The target is a toxin from the bacterium Marinicella, or possibly one domain of it. The site is a surface of helices and neighbouring strands, where nonpolar side chains lie among glutamines, lysines and arginines.

Target sequence: MRTLYITQQAKAELAAIQSYSVHNYGQQQARKYLSSIRKSCQLIKANPRIGHHKVDFKEPTYAFPVENHVLYYSFDDKNIYLLAVLHQSMLPKNHLK

The starting design, a 67-residue minibinder with two helices: MLTDEAFELYLSAVDGGFDFADLVEEIERNRRRRRGGGRSSSEIRRLRKKAQQYFEIALRILEEFPD

Structure prediction before any mutation:
Amino acid sequence: MRTLYITQQAKAELAAIQSYSVHNYGQQQARKYLSSIRKSCQLIKANPRIGHHKVDFKEPTYAFPVENHVLYYSFDDKNIYLLAVLHQSMLPKNHLK
Amino acid sequence: MLTDEAFELYLSAVDGGFDFADLVEEIERNRRRRRGGGRSSSEIRRLRKKAQQYFEIALRILEEFPD
């Protein structure tokens, strides 16, 4: 199983999701949201090719939808790099890199 | 960059916050149903504060963990 690394951009986006969910959702929904992100990261670690390959980036980039967000990541033989966690309404080329 | 180990620590802190928040919700649900409870308003406040502390710890892990 590959090692997951989370970029500074993805860290900031996770913090925003947590803060929004804790303050704006009921406890059950907020927990479900963050639990779904955790589960999705585990699936990607087990098989990173389950994401949708995005061909319009300089580096091979994959997308995996979770709740109302999309996990954007890249990987090599040993590592997975979580690049961003963007709301499904956002265009990734405007928010990656 | 946040490592896998630090991310699991983050998620554990978030789970801790939700555990306390779920307990508060259970206590409040039982009071609404008039089943009676031995627990006081001060206990509810204490548990809410614990939940908030765990959520704050989680955010600190995301922001301050070294490369």

All structures and binding effects here are computed predictions, not experimental findings. Each step makes substitutions in the best design so far, initially the starting design, and is compared with it. Residues belong to the binder unless marked as the target's.

Should we expect V14->S/E63->D to leave binding intact, or change it? V14, in the first helix, grazes target Q18 and L34, while E63, in the second, has no steady contact. Predicted binding changes for the worse, and the starting design stays. The variant has no reliable placement on the target. Serine may remove useful nonpolar surface, and both new residues favor helices less, but their effects cannot be separated.

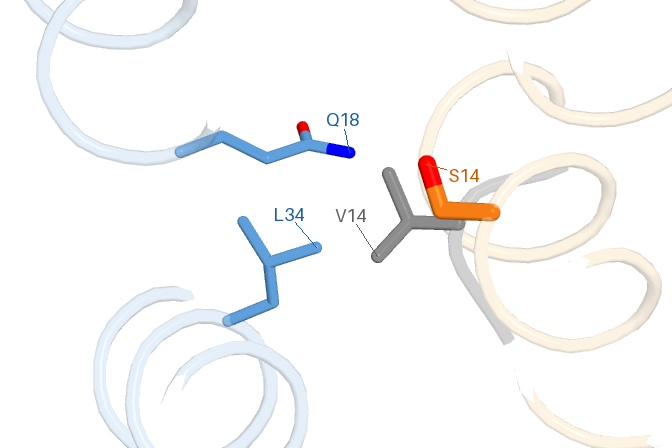
V14->S beside target Q18 and L34, with the old side chain gray, the new one orange and target residues blue, as in all close-ups. The close-ups each come from a single predicted structure, whose polar contacts are dashed; only those that persist from model to model count as bonds in the text.

Would F7->M/L11->E hurt how the binder sticks? Both sit in the first helix, F7 against target L4, I6, L14 and C41, and L11 against target R38. Yes, the pair is predicted to hurt, and it is dropped. No convincing bound arrangement emerges. Methionine may fill the nonpolar patch less well than a ring, and glutamate, though opposite in charge to arginine, gives up leucine's greasy surface.

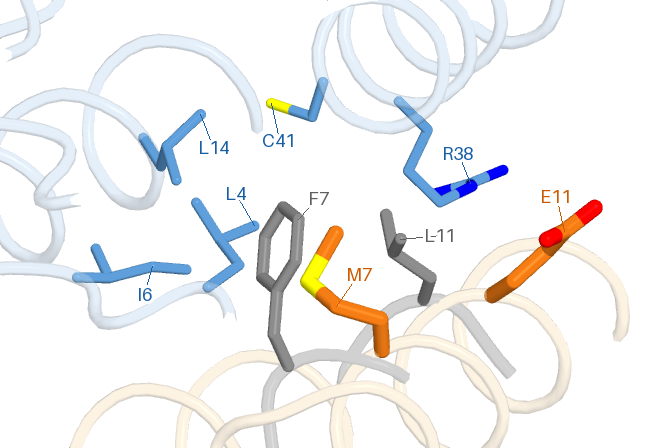
F7->M/L11->E with target L4, I6, L14, R38 and C41.

Does D4->E/L11->F leave binding better or worse? D4, at the start of the first helix, pairs backbone to backbone with target L4 and forms a salt bridge with target K45; L11 rests on target R38. Predicted binding is far better, and this becomes the best design so far. E4 keeps the backbone hydrogen bond and salt bridge, and F11 still lies on R38. Elsewhere, Y10 gains packing on target L14, and A21 a backbone hydrogen bond with target Q27. An aromatic face suits arginine's flat, charged end, and glutamate has more reach, so either could contribute.

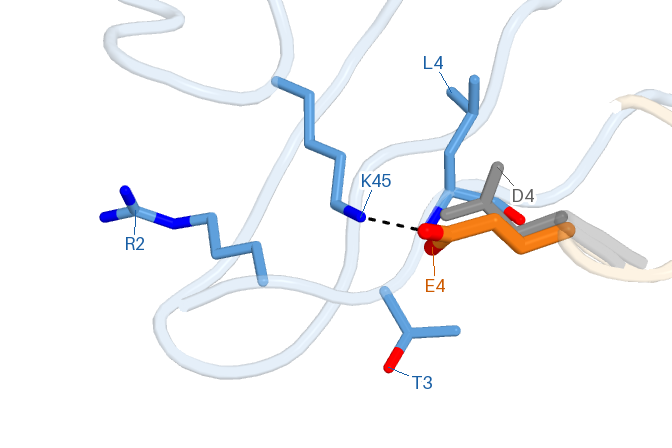
D4->E with target R2, T3, L4 and K45.

Gain, loss or no change from L59->Y/P66->Y? L59, in the second helix, lies against target A15 and Q18, and P66, in the tail, brushes target Q8 and K11. A predicted loss, so neither is kept. Y59 keeps leucine's partners and adds packing and a hydrogen bond at target S19, while Y66 remains peripheral. A21 loses its bond with target Q27. The contacts do not clearly explain the loss, though the larger ring at 59 might shift the helices.

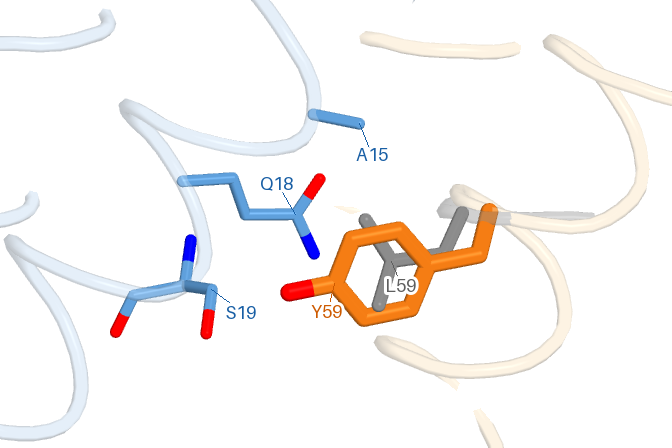
L59->Y with target A15, Q18 and S19.

Claim: F7->H/L59->I makes a better binder. Agree or disagree? F7 covers target L4, I6, L14 and C41, and L59 meets target A15 and Q18. Disagree; it is modelled to bind worse and is set aside. I59 keeps the same partners, but H7 touches only target L4. The smaller, more polar ring is probably a poor match for this patch, although isoleucine may also cost something.

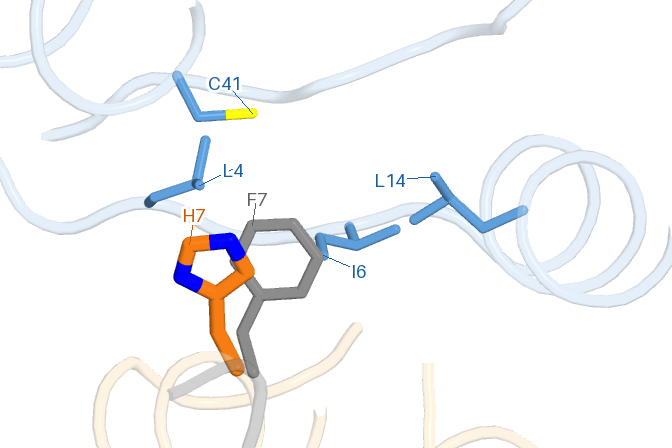
F7->H with target L4, I6, L14 and C41.

Should F11->R/F18->I leave binding intact, or change it? F11 lies on target R38, and F18, further along the first helix, spreads over target Q27, A30, R31 and L34. The prediction is a large change for the worse, and the pair is discarded. The binder finds no dependable position. R11 would bring a positive charge up against the target's arginine, and isoleucine may be too short to replace the ring.

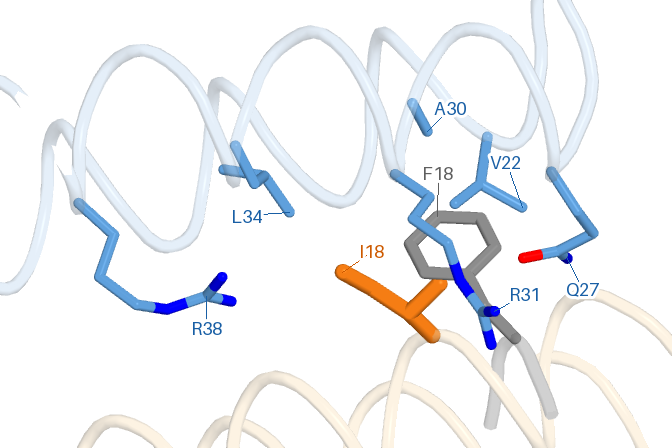
F18->I with target V22, Q27, A30, R31, L34 and R38.

Would F18->M/D22->F hurt binding? F18 covers the target helix from Q27 to L34, and D22, a turn beyond it, forms a salt bridge with target R31. Yes, it is predicted to hurt badly, and neither carries forward. M18 reaches only target Q27 and A30, and F22 trades the salt bridge for packing on Q27. D15 gains a backbone hydrogen bond with target R31, but Y10 leaves target L14 and A21 leaves target Q27. Thinner packing and the missing charge pair are both plausible causes.

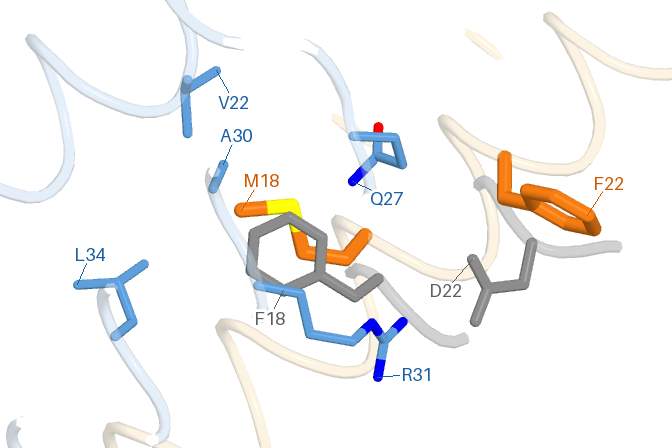
F18->M/D22->F with target V22, Q27, A30, R31 and L34.

Is binding better or worse with Y10->L/A58->T? Y10, in the first helix, touches target L14 and Q18 and hydrogen-bonds to the latter; A58, in the second, only skims Q18. It is computed to be far worse, and the best design so far stands. No trustworthy complex forms. Leucine cannot make tyrosine's side-chain hydrogen bond, and branched threonine may crowd the same area or unsettle its helix.

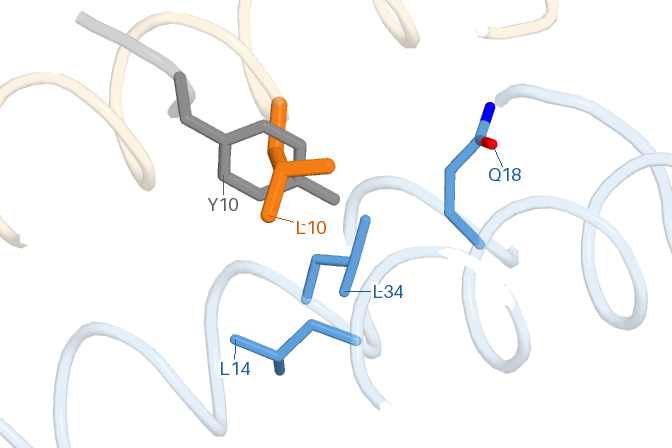
Y10->L with target L14, Q18 and L34.

Gain, loss or no change from F7->Y/D22->E? F7 sits among target L4, I6, L14 and C41, and D22 pairs with target R31. Essentially no change is predicted, so the variant is not adopted. Y7 keeps target L4, I6 and C41 but not L14, and E22 preserves the salt bridge while packing on R31. F11 picks up target L34, and A21 loses its bond with target Q27. Retaining a six-membered ring and a negative charge seems to preserve what matters.

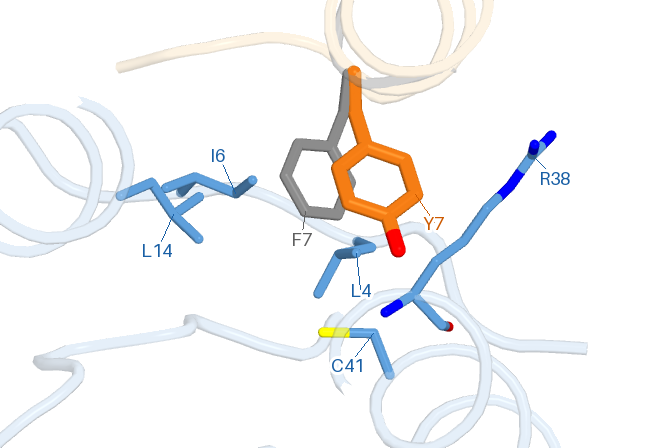
F7->Y with target L4, I6, L14, R38 and C41.

Claim: F65->Q/P66->D improves the binder. Agree or disagree? Both lie in the tail, where F65 has a backbone hydrogen bond with target K11, and P66 lightly touches target Q8 and K11. Agree; predicted binding is better, and this is now the best design so far. Q65 has no lasting contact, but D66 forms a salt bridge with target K11, and E4 gains packing on target L4. The new charge pair is a likely contributor, though removing an apparently exposed phenylalanine could also help.

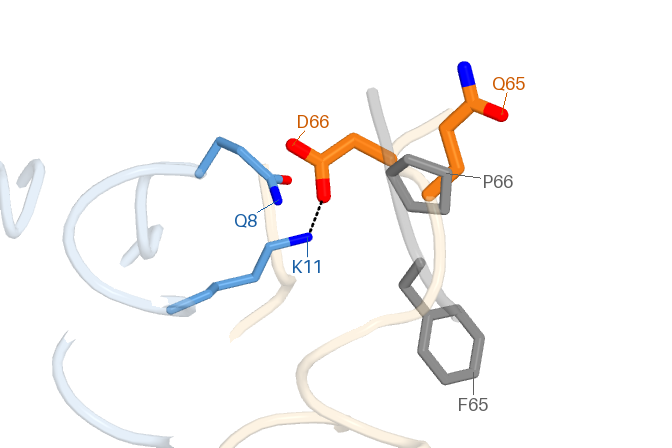
F65->Q/P66->D with target Q8 and K11.

Should we expect E4->D/D15->Q to preserve binding, or change it? E4 engages target L4 and K45, while D15, midway along the first helix, forms salt bridges with target R31 and R38. It changes for the worse in the prediction, and both are dropped. D4 makes the same contacts as E4, but Q15 merely brushes target R31, with which F18 gains a backbone hydrogen bond. Losing the charge between the arginines is the likelier cause, although the shorter acid at 4 may share the blame.

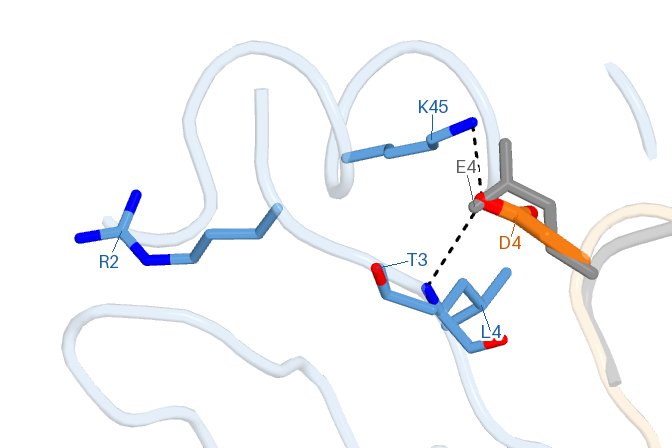
E4->D with target R2, T3, L4 and K45.

Would L2->F/L62->V hurt the binder's hold? L2, in the opening loop, pairs its backbone with target I6 and nestles against target I6 and K11. L62, in the second helix, has a backbone hydrogen bond with target K11 and rests on target L14 and A15. Yes, a large loss is predicted, and the pair is not kept. The binder's placement becomes uncertain. A rigid ring may not fit at 2, and valine may fall short at 62.

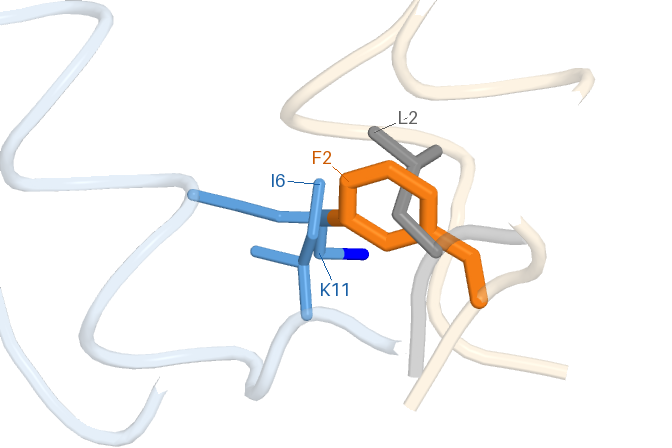
L2->F with target I6 and K11.

Does F18->V/D22->P/E25->A leave binding better or worse? All are in the first helix: F18 now contacts target V22, A30, R31 and L34, D22 pairs with target R31, and E25 touches and hydrogen-bonds to target Q27. Modelled binding is far worse, so all three are discarded. No credible bound arrangement appears. The variant shrinks a broad nonpolar side chain, removes polar partners and puts proline in a helix, any of which could be responsible.

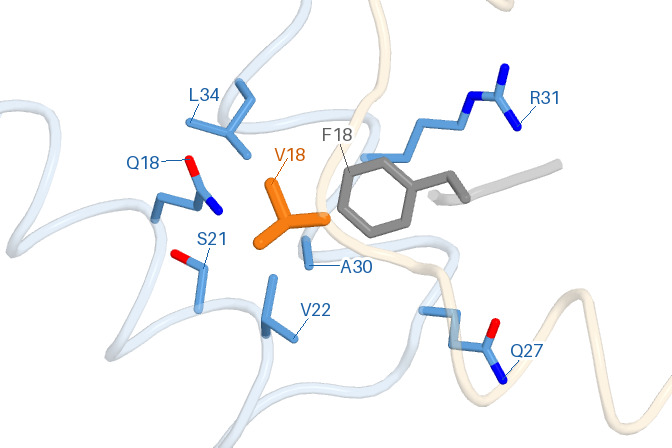
F18->V, with the variant overlaid on the earlier design's pose, beside target Q18, S21, V22, Q27, A30, R31 and L34.

Gain, loss or no change from L2->F/E4->R? L2 and E4 pair with the backbone of target I6 and L4 respectively, and their side chains meet target K11 and K45. A large predicted loss, leaving the best design so far in place. Again the complex cannot be placed with confidence. R4 would turn attraction to K45 into repulsion. F2 has now appeared in two heavy losses, which makes it suspect, though it is never tested alone.

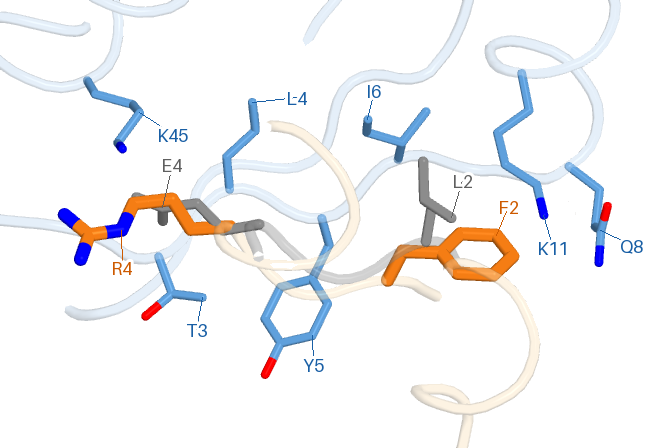
L2->F/E4->R with target T3, L4, Y5, I6, Q8, K11 and K45.

Claim: L2->M/A21->L/D67->N gives a better binder. Agree or disagree? L2 lies against target I6 and K11, A21 in the first helix touches target Q27, and D67 ends the tail without a steady partner. Agree; it is predicted to bind better and becomes the best design so far. M2 keeps leucine's contacts, and N67 remains free. L21 packs on target Q27 and makes a backbone hydrogen bond with it, while F18 gains packing and D22 a hydrogen bond there too. Leucine may seat this end of the helix more snugly, and flexible methionine may fit where a ring would not, but no substitution is isolated.

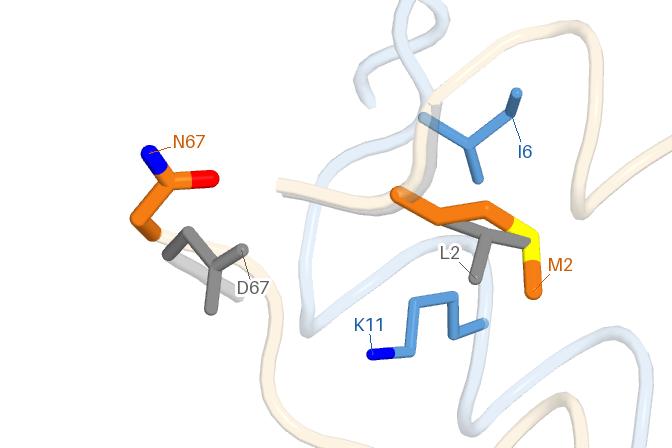
L2->M/D67->N with target I6 and K11.

Should L62->F/Q65->Y leave binding intact, or change it? L62 rests on target L14 and A15 and has a backbone hydrogen bond with target K11, while Q65 just reaches target Q8. Predicted binding changes for the worse, and neither is kept. F62 retains those contacts and adds packing on target K11, with which Y65 makes a backbone hydrogen bond. However, E64 loses its own bond with K11, and Y10 comes off target L14. The added bulk may displace neighbouring contacts.

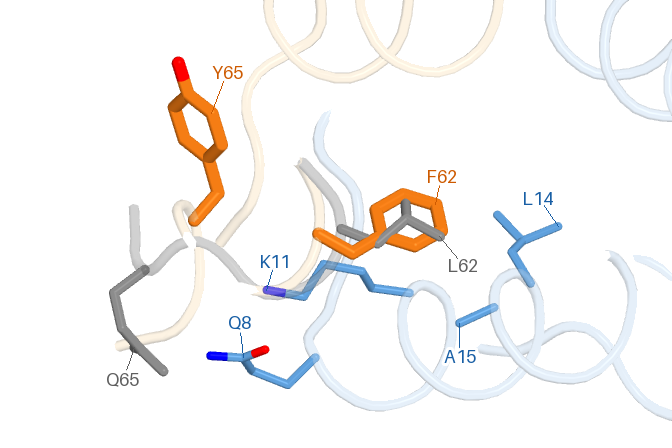
L62->F/Q65->Y with target Q8, K11, L14 and A15.

The overall best design carries L2->M/D4->E/L11->F/A21->L/F65->Q/P66->D/D67->N: MMTEEAFELYFSAVDGGFDFLDLVEEIERNRRRRRGGGRSSSEIRRLRKKAQQYFEIALRILEEQDN

It is predicted to bind far better than the starting design, with a confidently modelled interface.

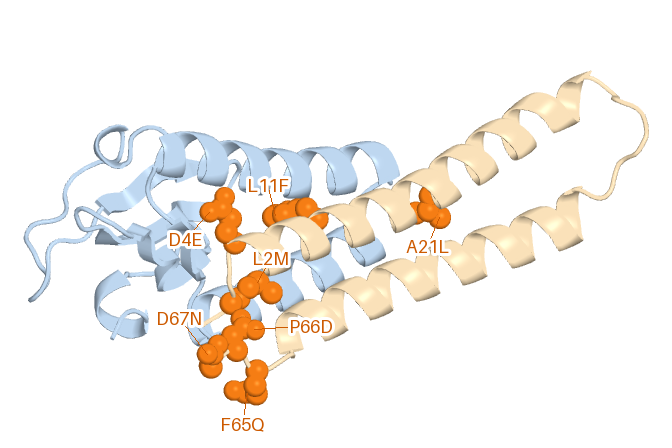
The final complex, with the target pale blue, the binder pale orange and side chains that differ from the start as orange spheres.

For this target, the predictions favor an opening loop that pairs with the backbone of target L4 and I6, with methionine or leucine at binder position 2. The first helix carries most of the interface, and is best served by aromatics: phenylalanine or tyrosine at 7 on the nonpolar patch, tyrosine at 10 by target Q18, phenylalanine at 11 on target R38, and phenylalanine at 18 over target A30, R31 and L34. Valine at 14 and leucine at 21 complete this face, while leucines at 59 and 62 cover the area around target A15.

Around that core, the predictions favor acids: at 4 for target K45, and at 8, 15, 19 and 22 for target R31 and R38. Aspartate at 66 accompanies a gain, although its salt bridge with target K11 does not persist in the final model.

Since substitutions always come in groups, the cautions are inferences. The predictions argue against positive charges at 4 or 11, removing the acids at 15 or 22, smaller side chains at 7, 10 or 18, proline within the first helix, and bulky rings at 2, 59 or 62, even where these add contacts.